Antibody variants against a Chloroflexota PIN family toxin

The target was a putative PIN family toxin component of a toxin-antitoxin system from Chloroflexota.

Target sequence: MLLVVLDTNVLVSGLLTQKSWPAKILDLIMGDHIQVAYDDRILGEYEEVVSRPELHIPPPRMLAVIDHIELAGKFVECEPLPTEGYVDPDDIMFAEVFITSNADALITGNLRHYKPLLKQDALVLSPAQFMERFFPKQA

Starting antibody Fv, numbered sequentially along each chain: VH: QVQLVQSGAEVKKPGASVKVSCKAFGYTFTNYSMHWVRQAPGQGLEWVGWIMADDGQTNYAQKFQGRVTMTRDTSISTAYMELSRLRSDDTAVYYCARSRPGSGALDIWGQGTMVTVSS VL: DIQMTQSPSSVSASVGDRVTIACRASESVGDTLNWYQQRPGKAPQLLIYAADVLESGVPSRFSGSGSGTDFTLTINSLQPEDFATYYCQQNEVSPYTFGGGTKLEIK

Modelled complex:
Amino acid sequence: MLLVVLDTNVLVSGLLTQKSWPAKILDLIMGDHIQVAYDDRILGEYEEVVSRPELHIPPPRMLAVIDHIELAGKFVECEPLPTEGYVDPDDIMFAEVFITSNADALITGNLRHYKPLLKQDALVLSPAQFMERFFPKQA
Amino acid sequence: QVQLVQSGAEVKKPGASVKVSCKAFGYTFTNYSMHWVRQAPGQGLEWVGWIMADDGQTNYAQKFQGRVTMTRDTSISTAYMELSRLRSDDTAVYYCARSRPGSGALDIWGQGTMVTVSS
Amino acid sequence: DIQMTQSPSSVSASVGDRVTIACRASESVGDTLNWYQQRPGKAPQLLIYAADVLESGVPSRFSGSGSGTDFTLTINSLQPEDFATYYCQQNEVSPYTFGGGTKLEIK
Repeated sequence: MLLVVLDTNVLVSGLLTQKSWPAKILDLIMGDHIQVAYDDRILGEYEEVVSRPELHIPPPRMLAVIDHIELAGKFVECEPLPTEGYVDPDDIMFAEVFITSNADALITGNLRHYKPLLKQDALVLSPAQFMERFFPKQA
Repeated sequence: QVQLVQSGAEVKKPGASVKVSCKAFGYTFTNYSMHWVRQAPGQGLEWVGWIMADDGQTNYAQKFQGRVTMTRDTSISTAYMELSRLRSDDTAVYYCARSRPGSGALDIWGQGTMVTVSS
Repeated sequence: DIQMTQSPSSVSASVGDRVTIACRASESVGDTLNWYQQRPGKAPQLLIYAADVLESGVPSRFSGSGSGTDFTLTINSLQPEDFATYYCQQNEVSPYTFGGGTKLEIK
């Protein structure tokens, strides 16, 4: 079972769409083909962002996905990383969990937000790149 | 020193096949994918496909599907591209290029192999 | 397939000039856009990946920008060694298509 860190933008895109790569990744998570690594900060951001009324995400779908990530995912406790090179300080927690959990990939719509990881050849992947690499028959 | 060294130039007749080799030096061959890119004389770059060095999985551009075969030999850190049923518009320089694990960018390129198809 | 359109196809400029090269994707590629330099008779070399991340050893006068469908490569203070052809490439989905190239000529 693959272990991933899921950037919030991929979760939101997957909840808002039906046939997108983010949506297929959520289906694989709900089917237990992919496990999500997280900490309290990441889970809190998931809950806050998907609950925004302007997104119009149906409450049963968001609750089912978030509850599954919490129950079936891998909780980790992280040590802080140096902040240099991260475009958005709110994204550092995804990098910290990625390193601490030894996840197979960090999945994000904003690759440039993780420059320090990219420069280390870490597997920071777009949803399409992730699916082509790990689930090519589902592409 | 990280480098890719390709086999020498080839001259082929239409209908023949060519197999170009690409030997890797200075890095762990099985940690990367190898891409093949061609360039016809005076033209731009055209992506042909990739092979995963560890398990041999391939991905080909649809234009080449059915005519290209990519293989590798992990014991000698070498990737191969074979193109069959050659025609004159296959005349090009063929490059191998290593893809970074994360970003997927082609960071190390071979010197190129000229393949000329003429009657 | 995602079509990559570069403009201009060629540009002539003087040493010290600022040059901007555009690349447009037919569909969104997010940040998955790379830039390569190819000098005459040589293999391409990676300049920029993930739209704006400078490859190690590449001079800081090179920069990339853009996201989605519209991208630019900028060369500040053009040098004589920058005479080359420049290619963009998307690597969001296969086939990993290249732009048609931009030939930069130094006056």

All structures and binding outcomes here were predicted by computation, and none came from an assay.

Predicted affinity for the target after light V53E was greatly reduced from that of the starting design, which remained the template, meaning the best design so far. In CDR-L2, light Val53 had rested against target Lys115 and Lys119. Glutamate might seem a natural partner for lysines, but valine may have suited their hydrocarbon stems better. The variant yielded no reliable complex in which to check this.

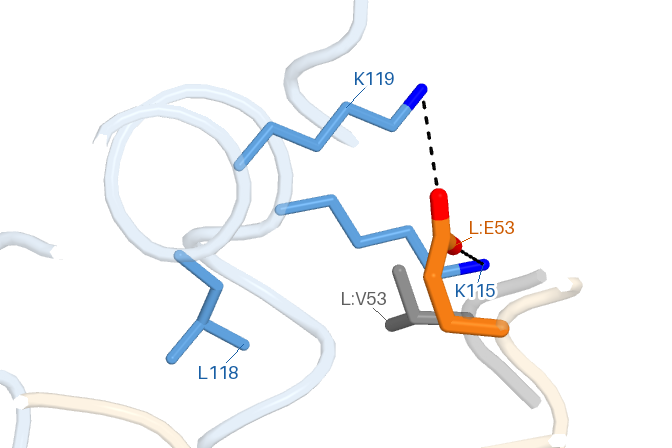
Light V53E beside target Lys115, Leu118 and Lys119, with the old side chain gray, the new one orange and target residues blue. In every panel, a dashed line is a polar contact in that particular model; some don't hold up in repeat predictions, and the text doesn't count them.

With heavy G102V, binding was expected to fall far below the template's. Heavy Gly102, in CDR-H3, had only grazed the target stretch from Asp121 to Leu125. The variant could not be placed with confidence, perhaps because a branched side chain kept the two backbones apart.

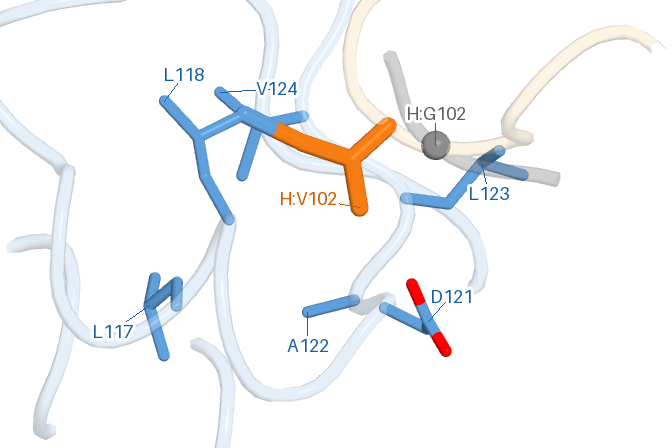
Heavy G102V near target Asp121, Ala122, Leu123 and Val124.

The variant combining heavy R100S, heavy G102Y and light T32L was modelled as a much weaker binder, with no dependable binding geometry. Heavy Arg100 had formed a salt bridge with target Asp121, while light Thr32 in CDR-L1 had brushed target Leu111, Ser126 and Gln129. Lost charge pairing or added bulk could each have contributed.

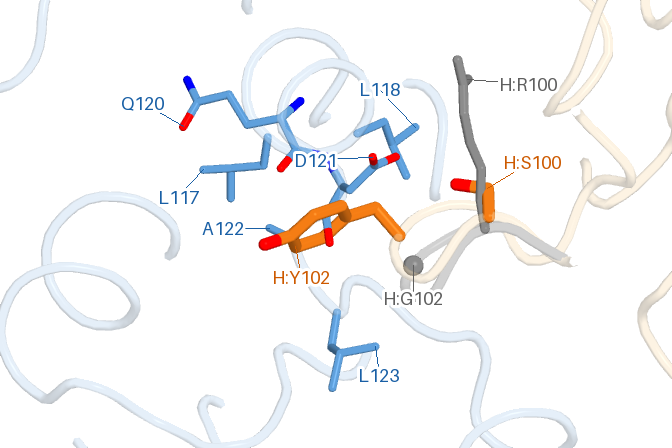
Heavy G102Y and R100S laid onto the template's pose, near target Leu118, Asp121 and Ala122.

Together, heavy G102Y, light Y49V and light S94D made predicted binding far worse and left the complex uncertain. Light Tyr49, a framework residue, had skimmed target Leu118 and Lys119, and light Ser94 in CDR-L3 had hydrogen-bonded to target Glu132. Aspartate may have repelled that glutamate, although replacing the heavy-chain glycine could have been enough.

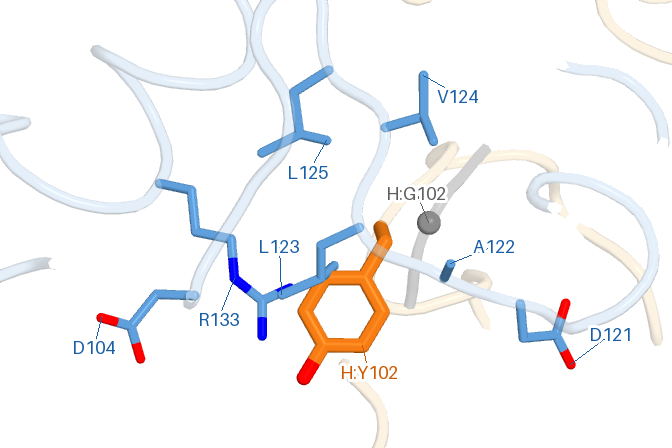
Heavy G102Y laid onto the template's pose, near target Asp121 through Leu125 and Arg133.

The computed affinity of the light E92N variant was higher than the template's. In CDR-L3, light Glu92 had hydrogen-bonded to target Ser126 and leaned on target Ala128, whereas asparagine kept only the hydrogen bond. A shorter, neutral side chain plausibly supplied that bond without the cost of partly burying a charge. This variant became the template.

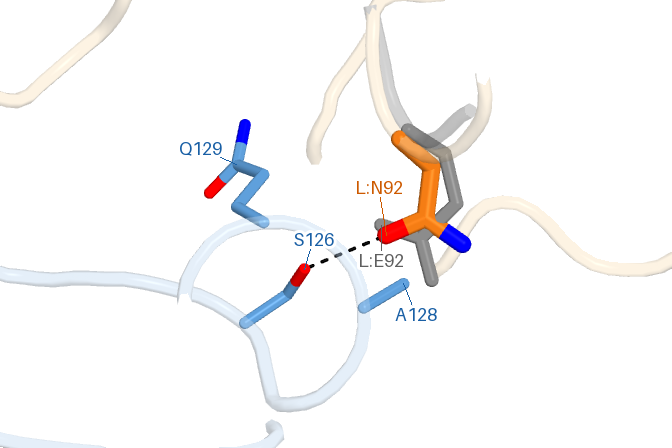
Light E92N beside target Ser126, Ala128 and Gln129.

Carrying heavy P101R, the antibody was predicted to attach more firmly, and the mutation was kept. The CDR-H3 proline had lain against target Asp121. Arginine also reached target Leu123 and bonded to Asp121 through its backbone, which offers an amide hydrogen that proline lacks. Heavy Tyr32, Gly102 and Ser103 gained hydrogen bonds to target Asp121, Ala122 and Gln129, respectively. These gains apparently outweighed losing the heavy Arg100 salt bridge and the contact of light Val53 with target Lys119.

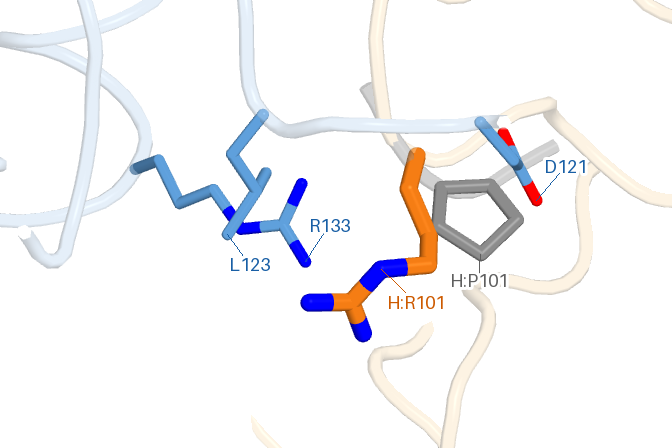
Heavy P101R with target Asp121, Leu123 and Arg133.

Modelled affinity after heavy R101V, G102Q and S103I was reduced. Heavy Val101 retained contact with target Leu123 but not Asp121, and heavy Gln102 lost the backbone bond to target Ala122. Heavy Ile103 met target Arg133 but gave up the serine's backbone bonds to target Val124 and Gln129. The loop's hydrogen bonding probably mattered more than the new packing, though no single mutation could be blamed.

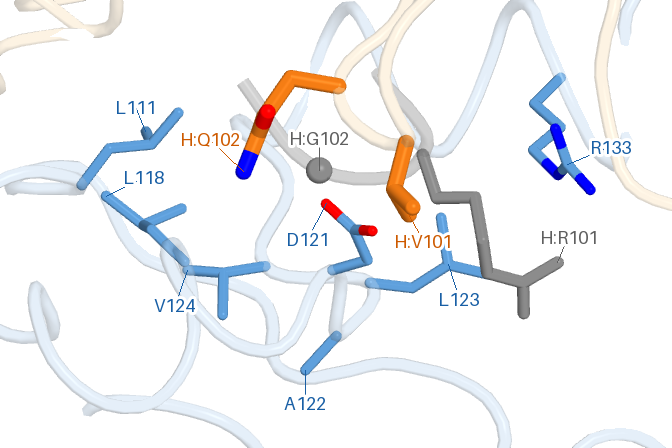
Heavy R101V and G102Q near target Asp121, Ala122, Leu123 and Val124.

Once light D52Y was introduced, binding was expected to decrease sharply. Light Asp52 in CDR-L2 had both touched target Arg112 and formed a salt bridge with it. Tyrosine preserved the contact but could not pair charges, suggesting that the negative charge was what counted. Hydrogen bonds from the heavy chain to target Asp121 and Ala122 were also rearranged or lost.

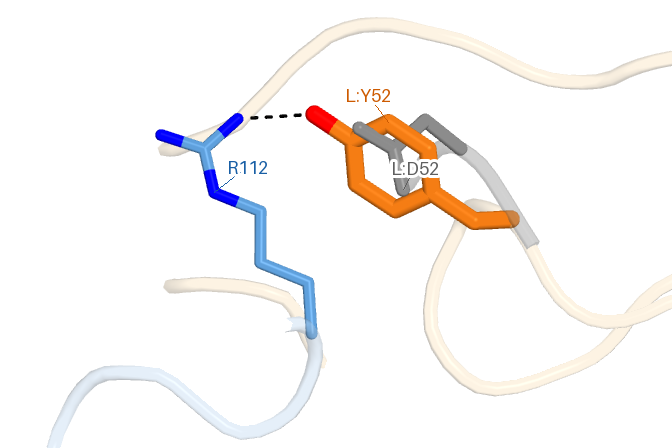
Light D52Y beside target Arg112.

The heavy N59H variant, modelled with the target, seemed about as good a binder as the template, which was retained. In CDR-H2, a hydrogen bond from the asparagine to target Glu132 gave way to packing by the histidine, while light Tyr96 stopped packing against that glutamate. This particular hydrogen bond therefore appeared replaceable.

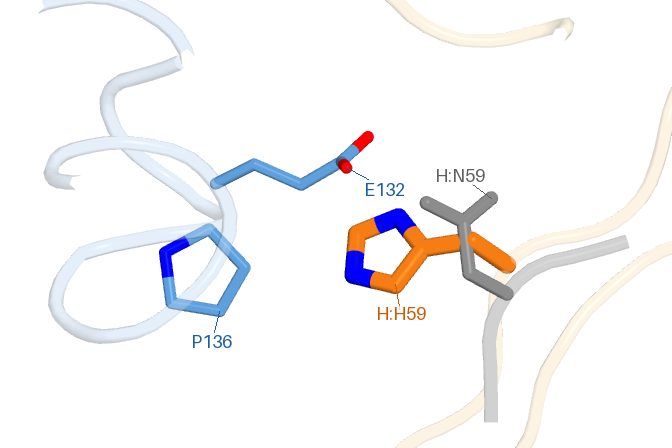
Heavy N59H near target Glu132 and Pro136.

Heavy Y32L made the antibody bind worse in the prediction. The CDR-H1 tyrosine had lain against target Asp121 and hydrogen-bonded to it, whereas leucine, shorter and without a hydroxyl, found no lasting contact. Backbone bonds from heavy Gly102 to target Ala122 and from heavy Ser103 to target Gln129 also disappeared. Despite some new contacts elsewhere, this suggested that the tyrosine helped seat CDR-H3.

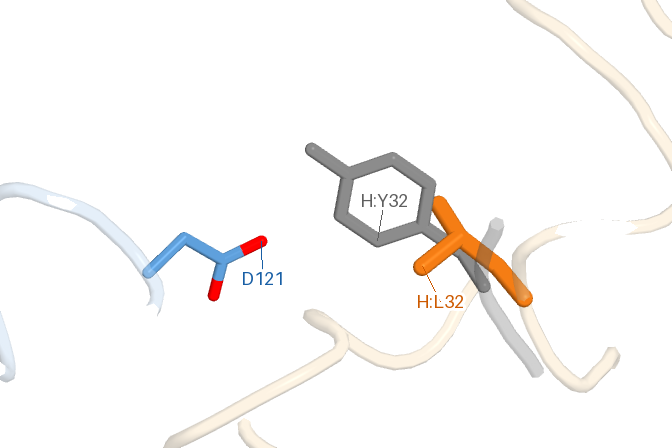
Heavy Y32L beside target Asp121.

For the variant with heavy S99G, heavy G104I and light T32V, predicted affinity was higher, and all three mutations entered the template. Heavy Ile104 in CDR-H3 settled against target Leu125 and Gln129, where glycine had made no persistent contact. Heavy residue 99 engaged the target in neither form, and light Val32 touched target Leu111 as threonine had. Heavy Arg101 and light Ser94 gained hydrogen bonds, while light Asp31 lost its salt bridge to target Arg112. The added hydrophobic packing was a plausible cause, but no variant isolated it.

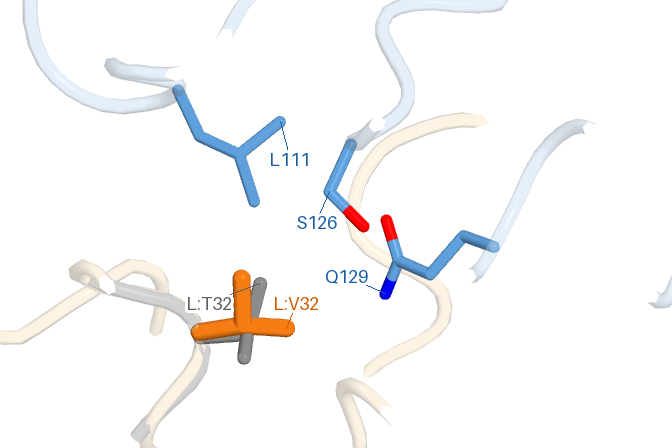
Light T32V with target Leu111, Ser126 and Gln129.

With light D31R, the antibody was expected to hold the target far less firmly. Light Asp31 in CDR-L1 had nestled against target Asn110, Leu111 and Arg112, hydrogen-bonding to the backbone of the latter two. Arginine is poorly suited to accepting such bonds and would bring positive charge close to target Arg112, which may explain why no credible complex emerged.

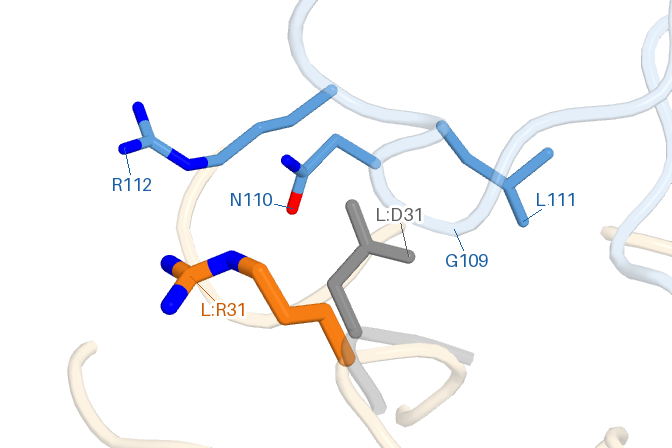
Light D31R beside target Gly109, Asn110, Leu111 and Arg112.

Computed affinity dropped after heavy R101G. The arginine had packed against target Asp121 and Leu123 and hydrogen-bonded to target Asp121 and Arg133, but glycine made only glancing contact. Heavy Ser103 also lost its backbone pairing with target Val124. Heavy Arg100 regained its salt bridge, apparently too little to offset the missing side chain and a potentially looser loop.

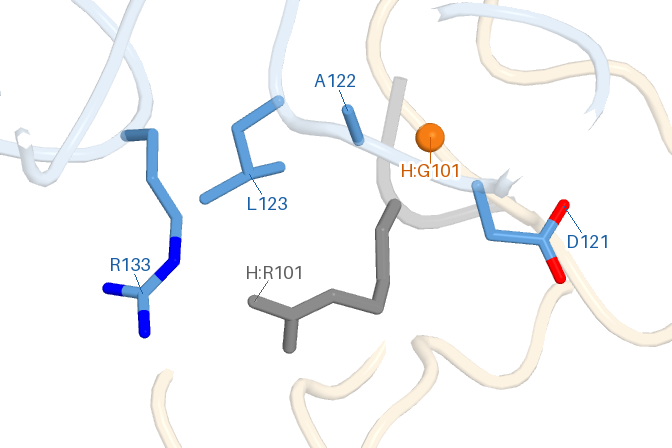
Heavy R101G near target Asp121, Ala122, Leu123 and Arg133.

With heavy R100F, heavy G102K and light D31S combined, binding was expected to decrease steeply. The original residues had all hydrogen-bonded to target backbone: heavy Arg100 at Leu118, heavy Gly102 at Ala122, and light Asp31 at Leu111 and Arg112. No trustworthy structure resulted, and the effects could not be separated, although the latter two positions had already been sensitive to single mutations.

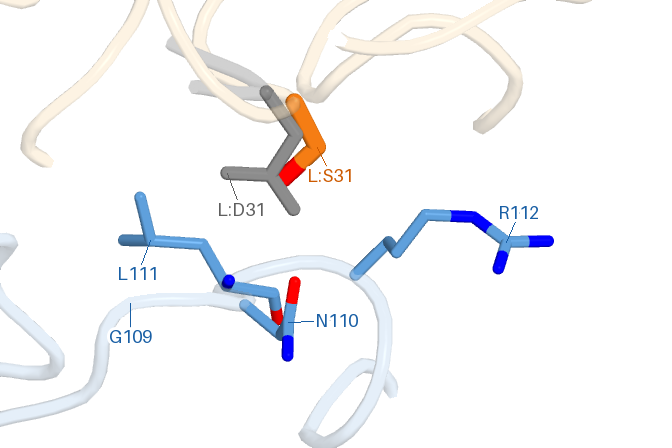
Light D31S beside target Gly109 through Arg112.

In the modelled complex, the light V32W variant was a much weaker binder. Valine had touched only target Leu111, whereas tryptophan extended to target Leu125, Ser126 and Gln129, and other light-chain contacts appeared. However, heavy Arg100, Arg101 and Ser103 lost interactions with target Leu118, Leu123 and Gln129, respectively. The large ring may have won its contacts by displacing CDR-H3.

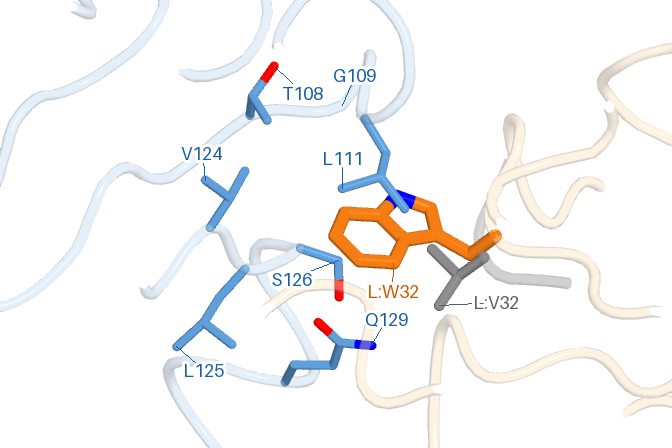
Light V32W among target Leu111, Leu125, Ser126 and Gln129.

Light S94G made essentially no difference to predicted binding and was not adopted. Glycine lost the serine's side-chain hydrogen bond to target Glu132 but kept the backbone one, so the hydroxyl seemed dispensable. The bond from heavy Arg100 to target Leu118 also vanished without evident cost.

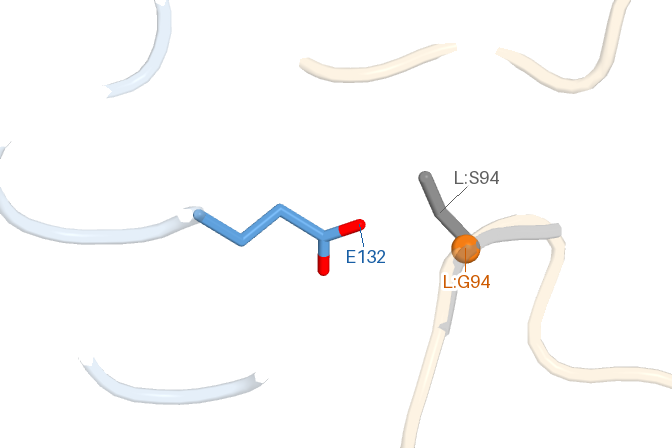
Light S94G beside target Glu132.

The best design overall carried heavy S99G, P101R and G104I with light T32V and E92N. It was predicted to bind far better than the starting design, through a confidently modelled interface.

Final design: VH: QVQLVQSGAEVKKPGASVKVSCKAFGYTFTNYSMHWVRQAPGQGLEWVGWIMADDGQTNYAQKFQGRVTMTRDTSISTAYMELSRLRSDDTAVYYCARGRRGSIALDIWGQGTMVTVSS VL: DIQMTQSPSSVSASVGDRVTIACRASESVGDVLNWYQQRPGKAPQLLIYAADVLESGVPSRFSGSGSGTDFTLTINSLQPEDFATYYCQQNNVSPYTFGGGTKLEIK

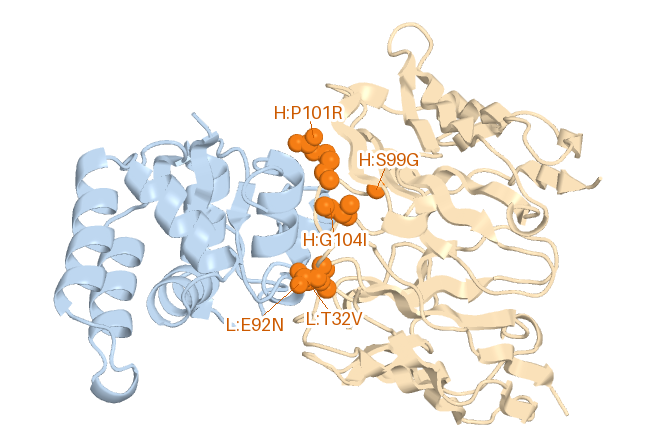
The whole final complex, with the target pale blue, the antibody pale orange and side chains that differ from the start as orange spheres.

On the heavy chain, the predictions favored a CDR-H3 lying closely along target Asp121 to Leu125. That meant arginine over proline or glycine at 101, glycine at 102 and backbone bonding from Ser103, supported by heavy Tyr32 at target Asp121. A hydrophobic isoleucine at heavy 104 was favored as part of a combination. Every variant that replaced heavy Gly102 fared worse.

On the light chain, they favored aspartates at 31 and 52 around target Arg112, valine over glutamate at 53, a compact side chain at 32 against target Leu111, and a neutral hydrogen-bonding residue at 92 facing target Ser126. Heavy 59 and light 94, near target Glu132, tolerated histidine and glycine, respectively. The predictions argued against removing the acidic groups near target Arg112 and against bulk at heavy 102 or light 32, even where a larger residue touched more of the target.